Edits to a nanobody designed against a YhcH/YjgK/YiaL family protein

The starting design is a 126-residue nanobody that rests all three CDR loops on a YhcH/YjgK/YiaL family protein from the Terrabacteria group. All structures and effects on binding described here come from computational prediction, not from experiment.

Target: MELVQYKDAVIARDIQHPALKKVVDYLKTHDVSQDEKGTHSVSDDFFYNVIEMETTDEEHRVWESHRDYYDVHVLFEGKERISYNFLSNMNLEDYVKEEDWQQMSGHSMFDIHFTPGAILLLDPNDAHKTGLKVDQAQDIRKIVFKVRL

Starting design: QVQLVESGGGLVQPGGSLRLSCAASGFTSKHNRIVIMGWFRQAPGQGLEAVAAIRVVVGKTYYADSVKGRFTISRDNSKNTLYLQMNSLRAEDTAVYYCAAATEGYLWTVNNDYYWGQGTLVTVSS

Numbering is sequential along each chain, not by an antibody scheme. CDR1 lies against target Thr39, Asp44 and Phe47, CDR2 covers target Val96, Glu98, Glu99 and Trp101, and CDR3 reaches target Lys37 and residues from Asn49 to Val62. Every edit is in the binder, and each mutant is compared with its parent, the best design so far.

1. Arg55→Trp/Thr109→Gln lowers predicted affinity. In the parent, Arg55 forms a salt bridge with target Glu99 and lies against target Trp101, while Thr109 touches target His60. The mutant cannot be placed reliably, but tryptophan lacks the charge needed for that bridge.

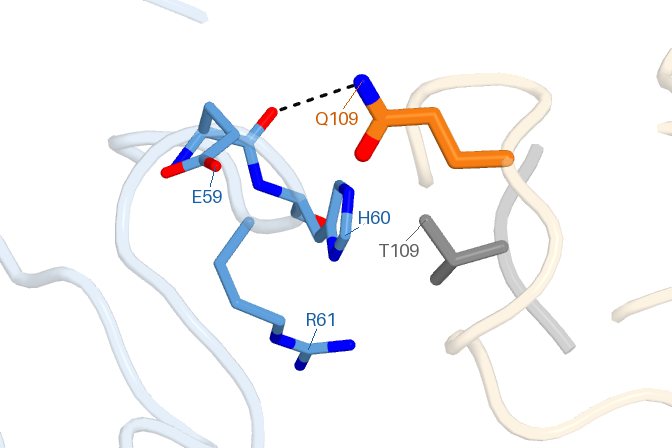
Thr109→Gln is shown near target Glu59, His60 and Arg61, with the old side chain gray, the new one orange and target residues blue. In every panel, a dashed line is a polar contact in that particular model; the text counts only contacts that most of the models share.

2. Ser29→Asn/Asn32→Phe gives a predicted gain and becomes the parent. In CDR1, residue 29 grazes target Ser41 as before, and now Thr39 too. Phe32 keeps the contact with target Thr39, and its ring may cover the threonine methyl group better, although neither edit is tested alone.

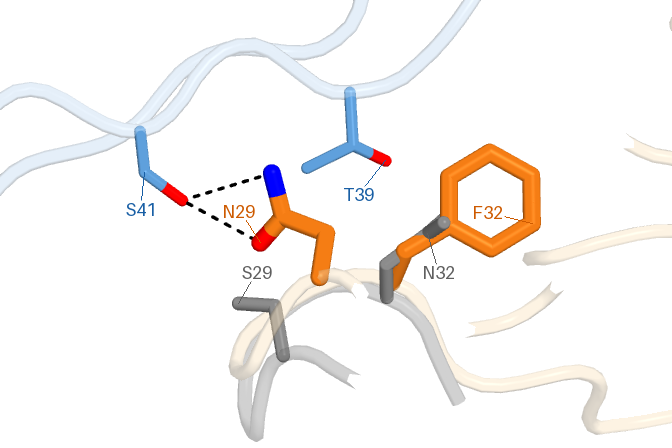
Ser29→Asn/Asn32→Phe is shown with target Thr39 and Ser41.

3. With Arg55→Val/Glu104→Arg, predicted affinity falls sharply. Glu104 only brushes target Asn49 and Ile51 in the parent, whereas Arg55 pairs with target Glu99. The mutant's pose is uncertain; losing that pair is a plausible cause, but a bulky Arg104 could also interfere.

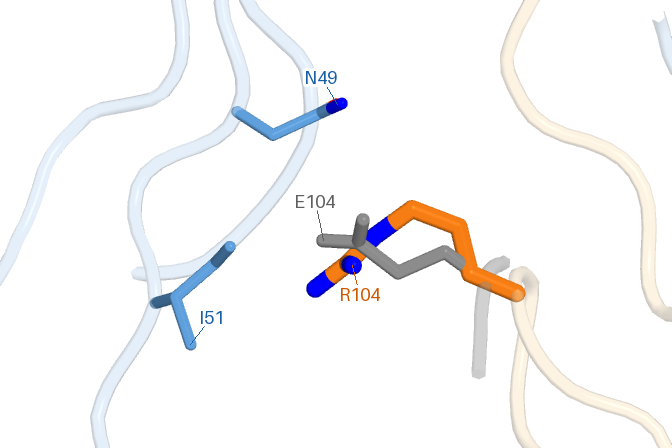
Glu104→Arg is shown beside target Asn49 and Ile51.

4. Arg55→Gln/Thr109→Ile brings a predicted loss. No dependable pose shows whether isoleucine keeps the threonine's contact with target His60. Glutamine can hydrogen-bond but is neutral, which suggests that polarity alone does not replace arginine beside target Glu99.

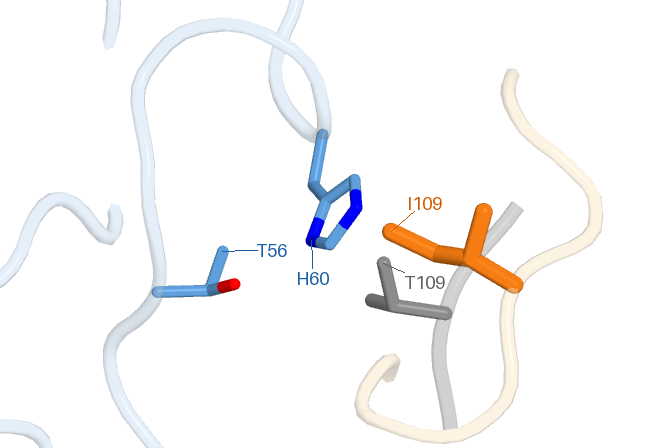
Thr109→Ile appears with target Thr56 and His60.

5. Predicted affinity falls with Lys30→Tyr/Phe32→Asn. The edits remove a salt bridge to target Asp44 and the newly acquired ring on target Thr39. Either could matter, and the mutant's placement is too uncertain to tell.

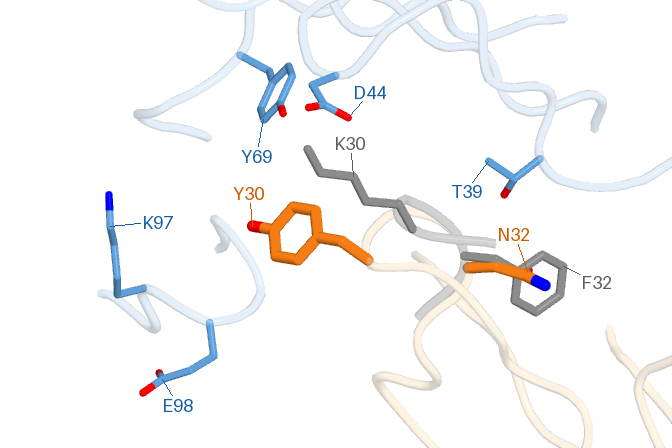
Lys30→Tyr/Phe32→Asn is drawn with target Thr39, Asp44 and Tyr69.

6. His31→Phe/Arg33→Pro causes a large predicted loss. The parent's His31 hydrogen-bonds to target Ser41 and the Asp44 backbone while resting against Asp44 and Phe47; binder Arg33 merely skims target Glu98. No clear pose emerges, but phenylalanine cannot make those hydrogen bonds, and proline may distort CDR1.

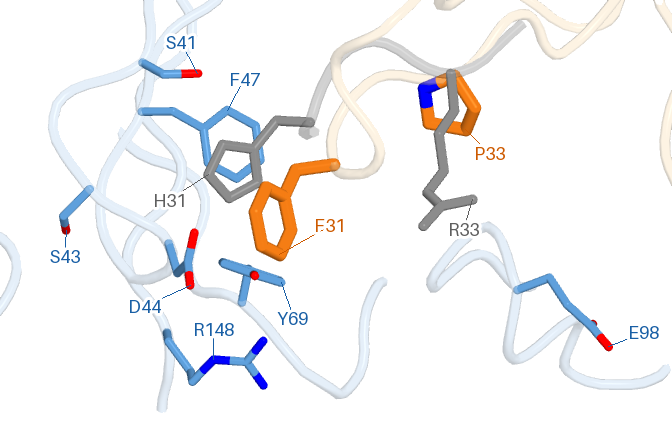
His31→Phe/Arg33→Pro is shown among target Ser41, Asp44, Phe47 and Glu98.

7. For His31→Arg/Phe32→Asn, predicted affinity falls. The mutant gives up both the histidine bonded to target Ser41 and Asp44 and the ring against target Thr39. Its own contacts cannot be assigned with confidence.

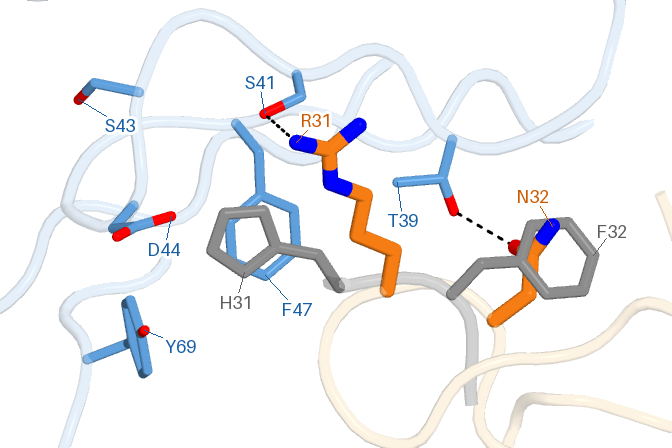
His31→Arg/Phe32→Asn appears with target Thr39, Ser41, Asp44 and Phe47.

8. His31→Arg alone produces a large predicted loss. Although arginine could in principle pair with target Asp44, no reliable pose results, suggesting that the site depends on histidine's compact shape and bonding geometry. The contacts do not explain why the preceding double mutant suffers less.

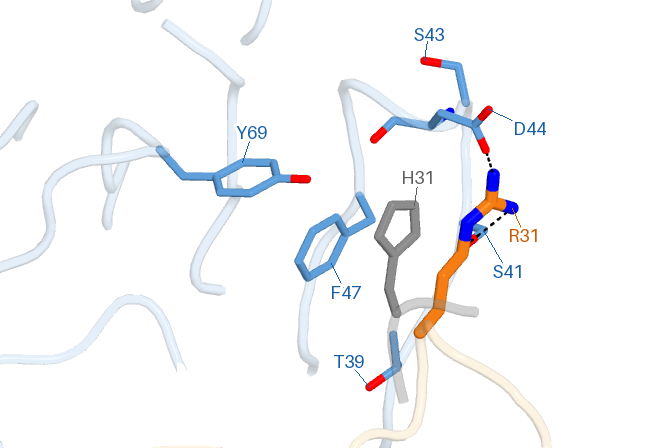
His31→Arg is shown beside target Ser41, Asp44 and Phe47.

9. With Lys30→His/Val57→Ser, predicted affinity rises, and both edits are kept. His30 replaces the salt bridge to target Asp44 with a hydrogen bond. Residue 57 leaves target Val96, stays against Glu98 and gains a hydrogen bond to Glu99, so a hydroxyl may suit this acidic patch better than valine does. Binder Tyr115 also settles against target Lys37.

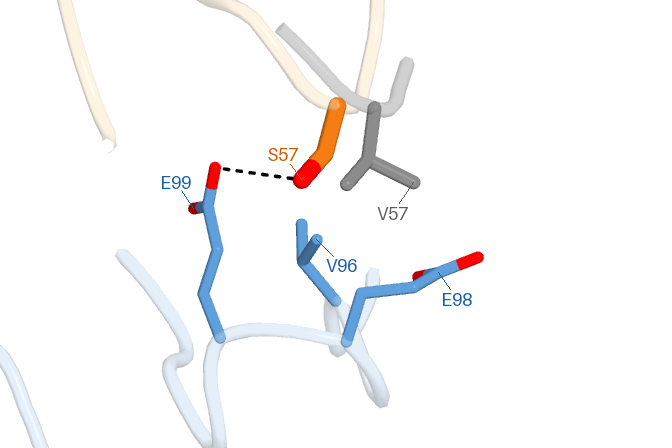
Val57→Ser is drawn with target Val96, Glu98 and Glu99.

10. Tyr106→Phe/Asn112→Asp results in a predicted loss. In CDR3, Asp112 turns a hydrogen bond with target Arg61 into a salt bridge, and Phe106 brushes the same arginine, where Tyr106 had no persistent contact. These contacts do not account for the loss, though added negative charge may be costly near a largely acidic surface.

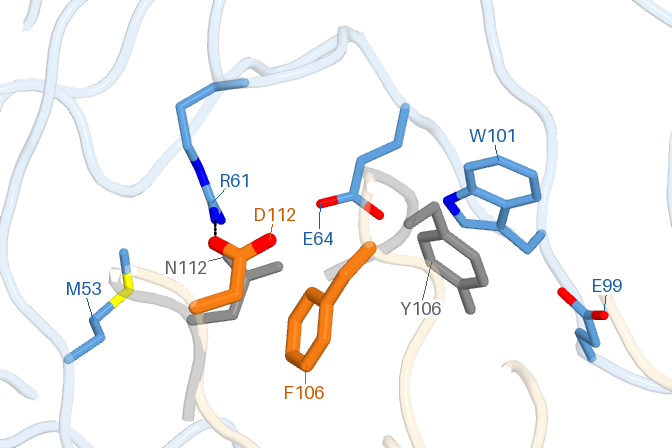
Tyr106→Phe/Asn112→Asp appears with target Met53, Arg61 and Glu64.

11. His31→Thr lowers predicted affinity steeply. The mutant has no trustworthy pose. Threonine is polar but probably too short to span target Ser41 and the Asp44 backbone while also touching Phe47, as the histidine ring does.

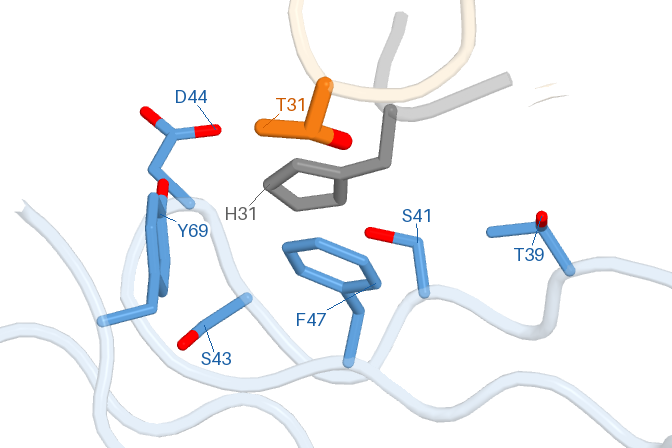
His31→Thr is shown among target Ser41, Asp44 and Phe47.

12. Arg33→Lys/Tyr114→Trp leaves predicted affinity about unchanged, and the parent stays. Lys33 loses the hydrogen bond to the target Glu98 backbone, while residue 114 still bonds to target Lys37 through its main chain. Elsewhere, a new bond from binder Asn29 to target Thr39 may offset one lost between binder Asn112 and target Arg61.

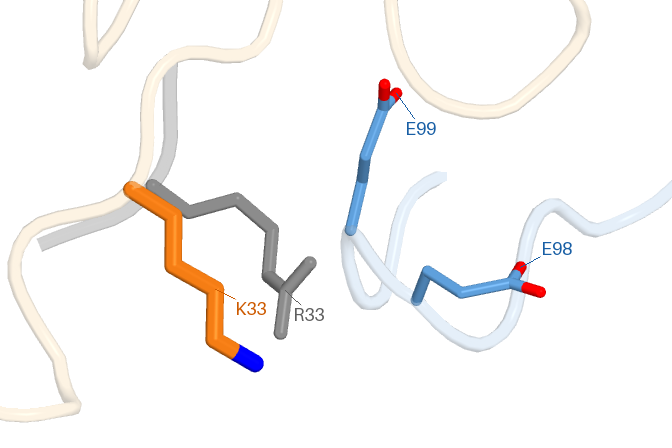
Arg33→Lys is drawn beside target Glu98 and Glu99.

13. A large predicted loss follows Val35→Asn/Ser57→Lys. Both parent residues lie against target Glu99, and Ser57 hydrogen-bonds to it. Despite lysine's complementary charge, the mutant cannot be positioned reliably; it may crowd the site or miss the nonpolar support of Val35.

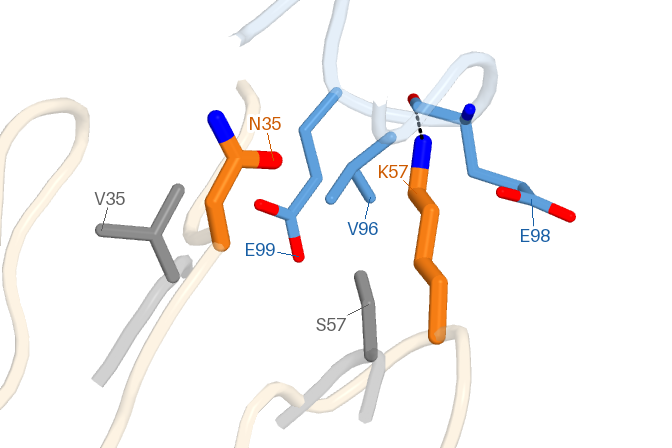
Val35→Asn/Ser57→Lys is shown with target Val96, Glu98 and Glu99.

14. Arg55→Leu/Asp113→Ser reduces predicted affinity. Leu55 loses target Glu99 and Trp101, and Ser113 stays by target Ile51 and Glu52 but forfeits the salt bridge to Lys37. Binder Arg33 takes over the pairing with target Glu99, apparently without compensating, and binder His31 loses its bond to target Ser41.

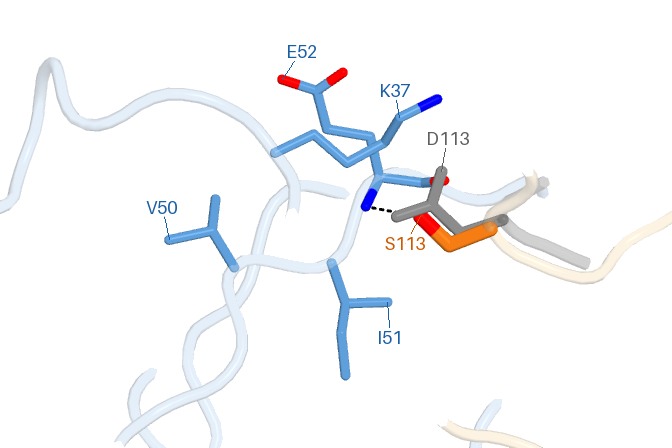
Asp113→Ser appears with target Lys37, Ile51 and Glu52.

15. Tyr114→Leu yields a predicted gain and is carried forward. Its main-chain hydrogen bond to target Lys37 is unchanged, so the benefit is probably indirect. Binder Asn29 gains hydrogen bonds to target Ser41 and the Thr39 backbone, and binder Arg33 settles on target Glu98, while binder Glu104 loses its bond to target Asn49.

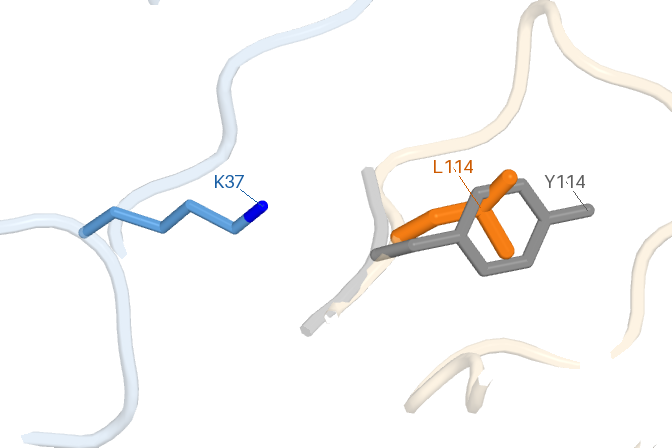
Tyr114→Leu is shown next to target Lys37.

16. With Arg55→Lys/Tyr106→His, predicted affinity falls a long way. In this parent, Tyr106 leans on and hydrogen-bonds to target Arg61. The mutant's pose is unresolved. Lysine keeps the charge at position 55 but may not engage target Glu99 and Trp101 as arginine's flat guanidinium group can; His106 may also contribute.

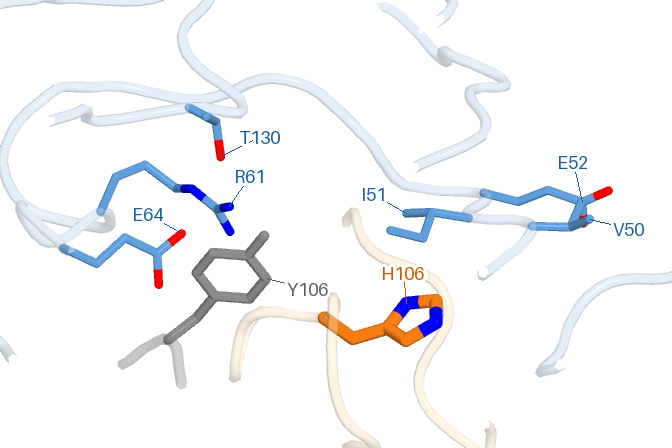
Tyr106→His is shown near target Glu52, Arg61 and Glu64, with the mutant laid onto the parent's pose.

17. Asn29→His/Leu114→Trp incurs a large predicted loss. His29 still bonds to target Ser41 but not to the Thr39 backbone, and binder Asn111 loses its hydrogen bonds to target Glu54. Trp114 keeps the main-chain bond to target Lys37. Tryptophan was tolerated in mutant 12, which casts suspicion on His29, but here it displaces the more favorable leucine.

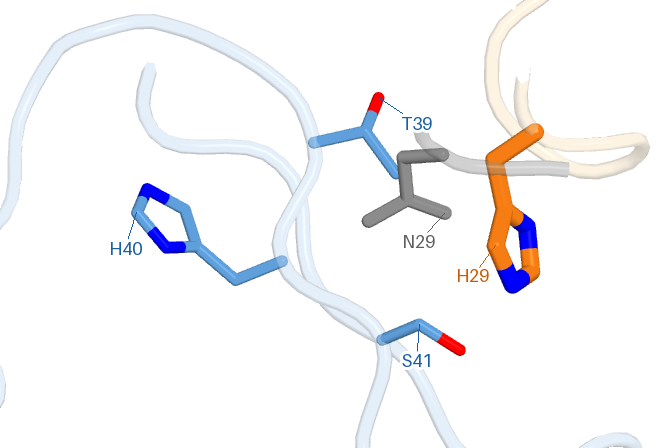
Asn29→His is drawn with target Thr39, His40 and Ser41.

18. Predicted affinity rises with Ser57→Tyr/Tyr106→Gly, and both edits are retained. Tyr57 lies against target Glu98 and Glu99 without serine's hydrogen bond, while Gly106 gives up target Arg61 and only grazes Val62 and Trp101. Other contacts are lost too, including binder Asn29's bond to target Ser41, so the gain has no evident explanation. Broader packing by Tyr57 or a less strained CDR3 might contribute.

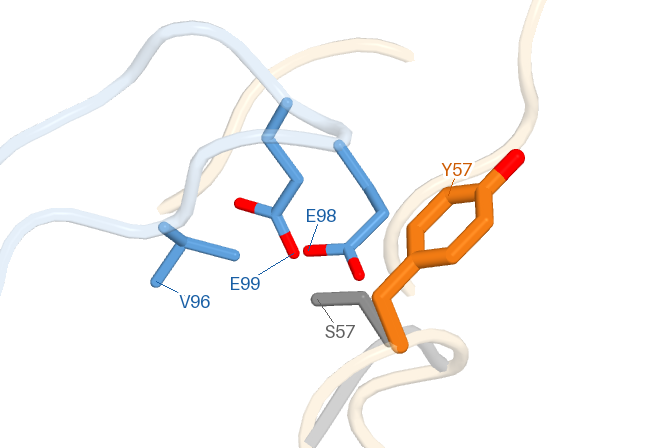
Ser57→Tyr appears with target Val96, Glu98 and Glu99.

Mutant 18 is the best design overall, with a confidently modelled interface and a large predicted gain over the start. It carries Ser29→Asn/Lys30→His/Asn32→Phe/Val57→Tyr/Tyr106→Gly/Tyr114→Leu.

Final design: QVQLVESGGGLVQPGGSLRLSCAASGFTNHHFRIVIMGWFRQAPGQGLEAVAAIRVYVGKTYYADSVKGRFTISRDNSKNTLYLQMNSLRAEDTAVYYCAAATEGGLWTVNNDLYWGQGTLVTVSS

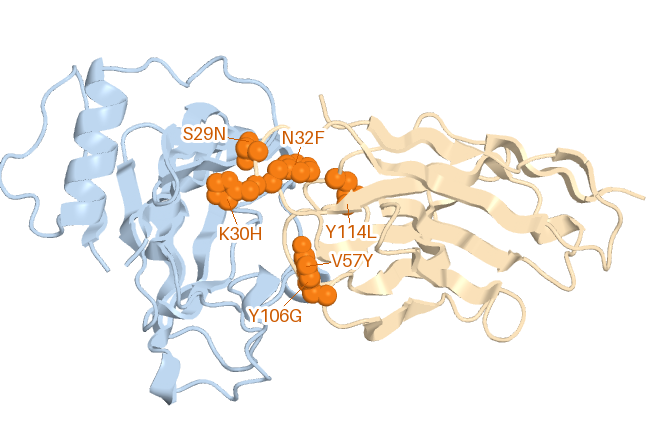
The final complex is shown with the target pale blue, the binder pale orange and side chains that differ from the start as orange spheres.

The predictions favor a binder that holds three patches. In CDR1, the clearest requirement is His31, a compact hydrogen-bonding ring against target Ser41, Asp44 and Phe47, accompanied by binder Asn29 and Phe32 at target Thr39. At the acidic patch around target Glu99, they favor binder Arg55, supported by nonpolar Val35 and an uncharged serine or tyrosine at 57. Every mutant lacking Arg55 shows a predicted loss, though each carries a second edit. In CDR3, the favored design pairs Asp113 with target Lys37, offers neutral Asn112 to target Arg61, uses leucine rather than an aromatic residue at 114, and needs no side chain at 106. The predictions argue against replacing His31 or Arg55 and, more tentatively, against histidine at 29 or adding a charge at 57 or 112 merely because an opposite charge lies nearby.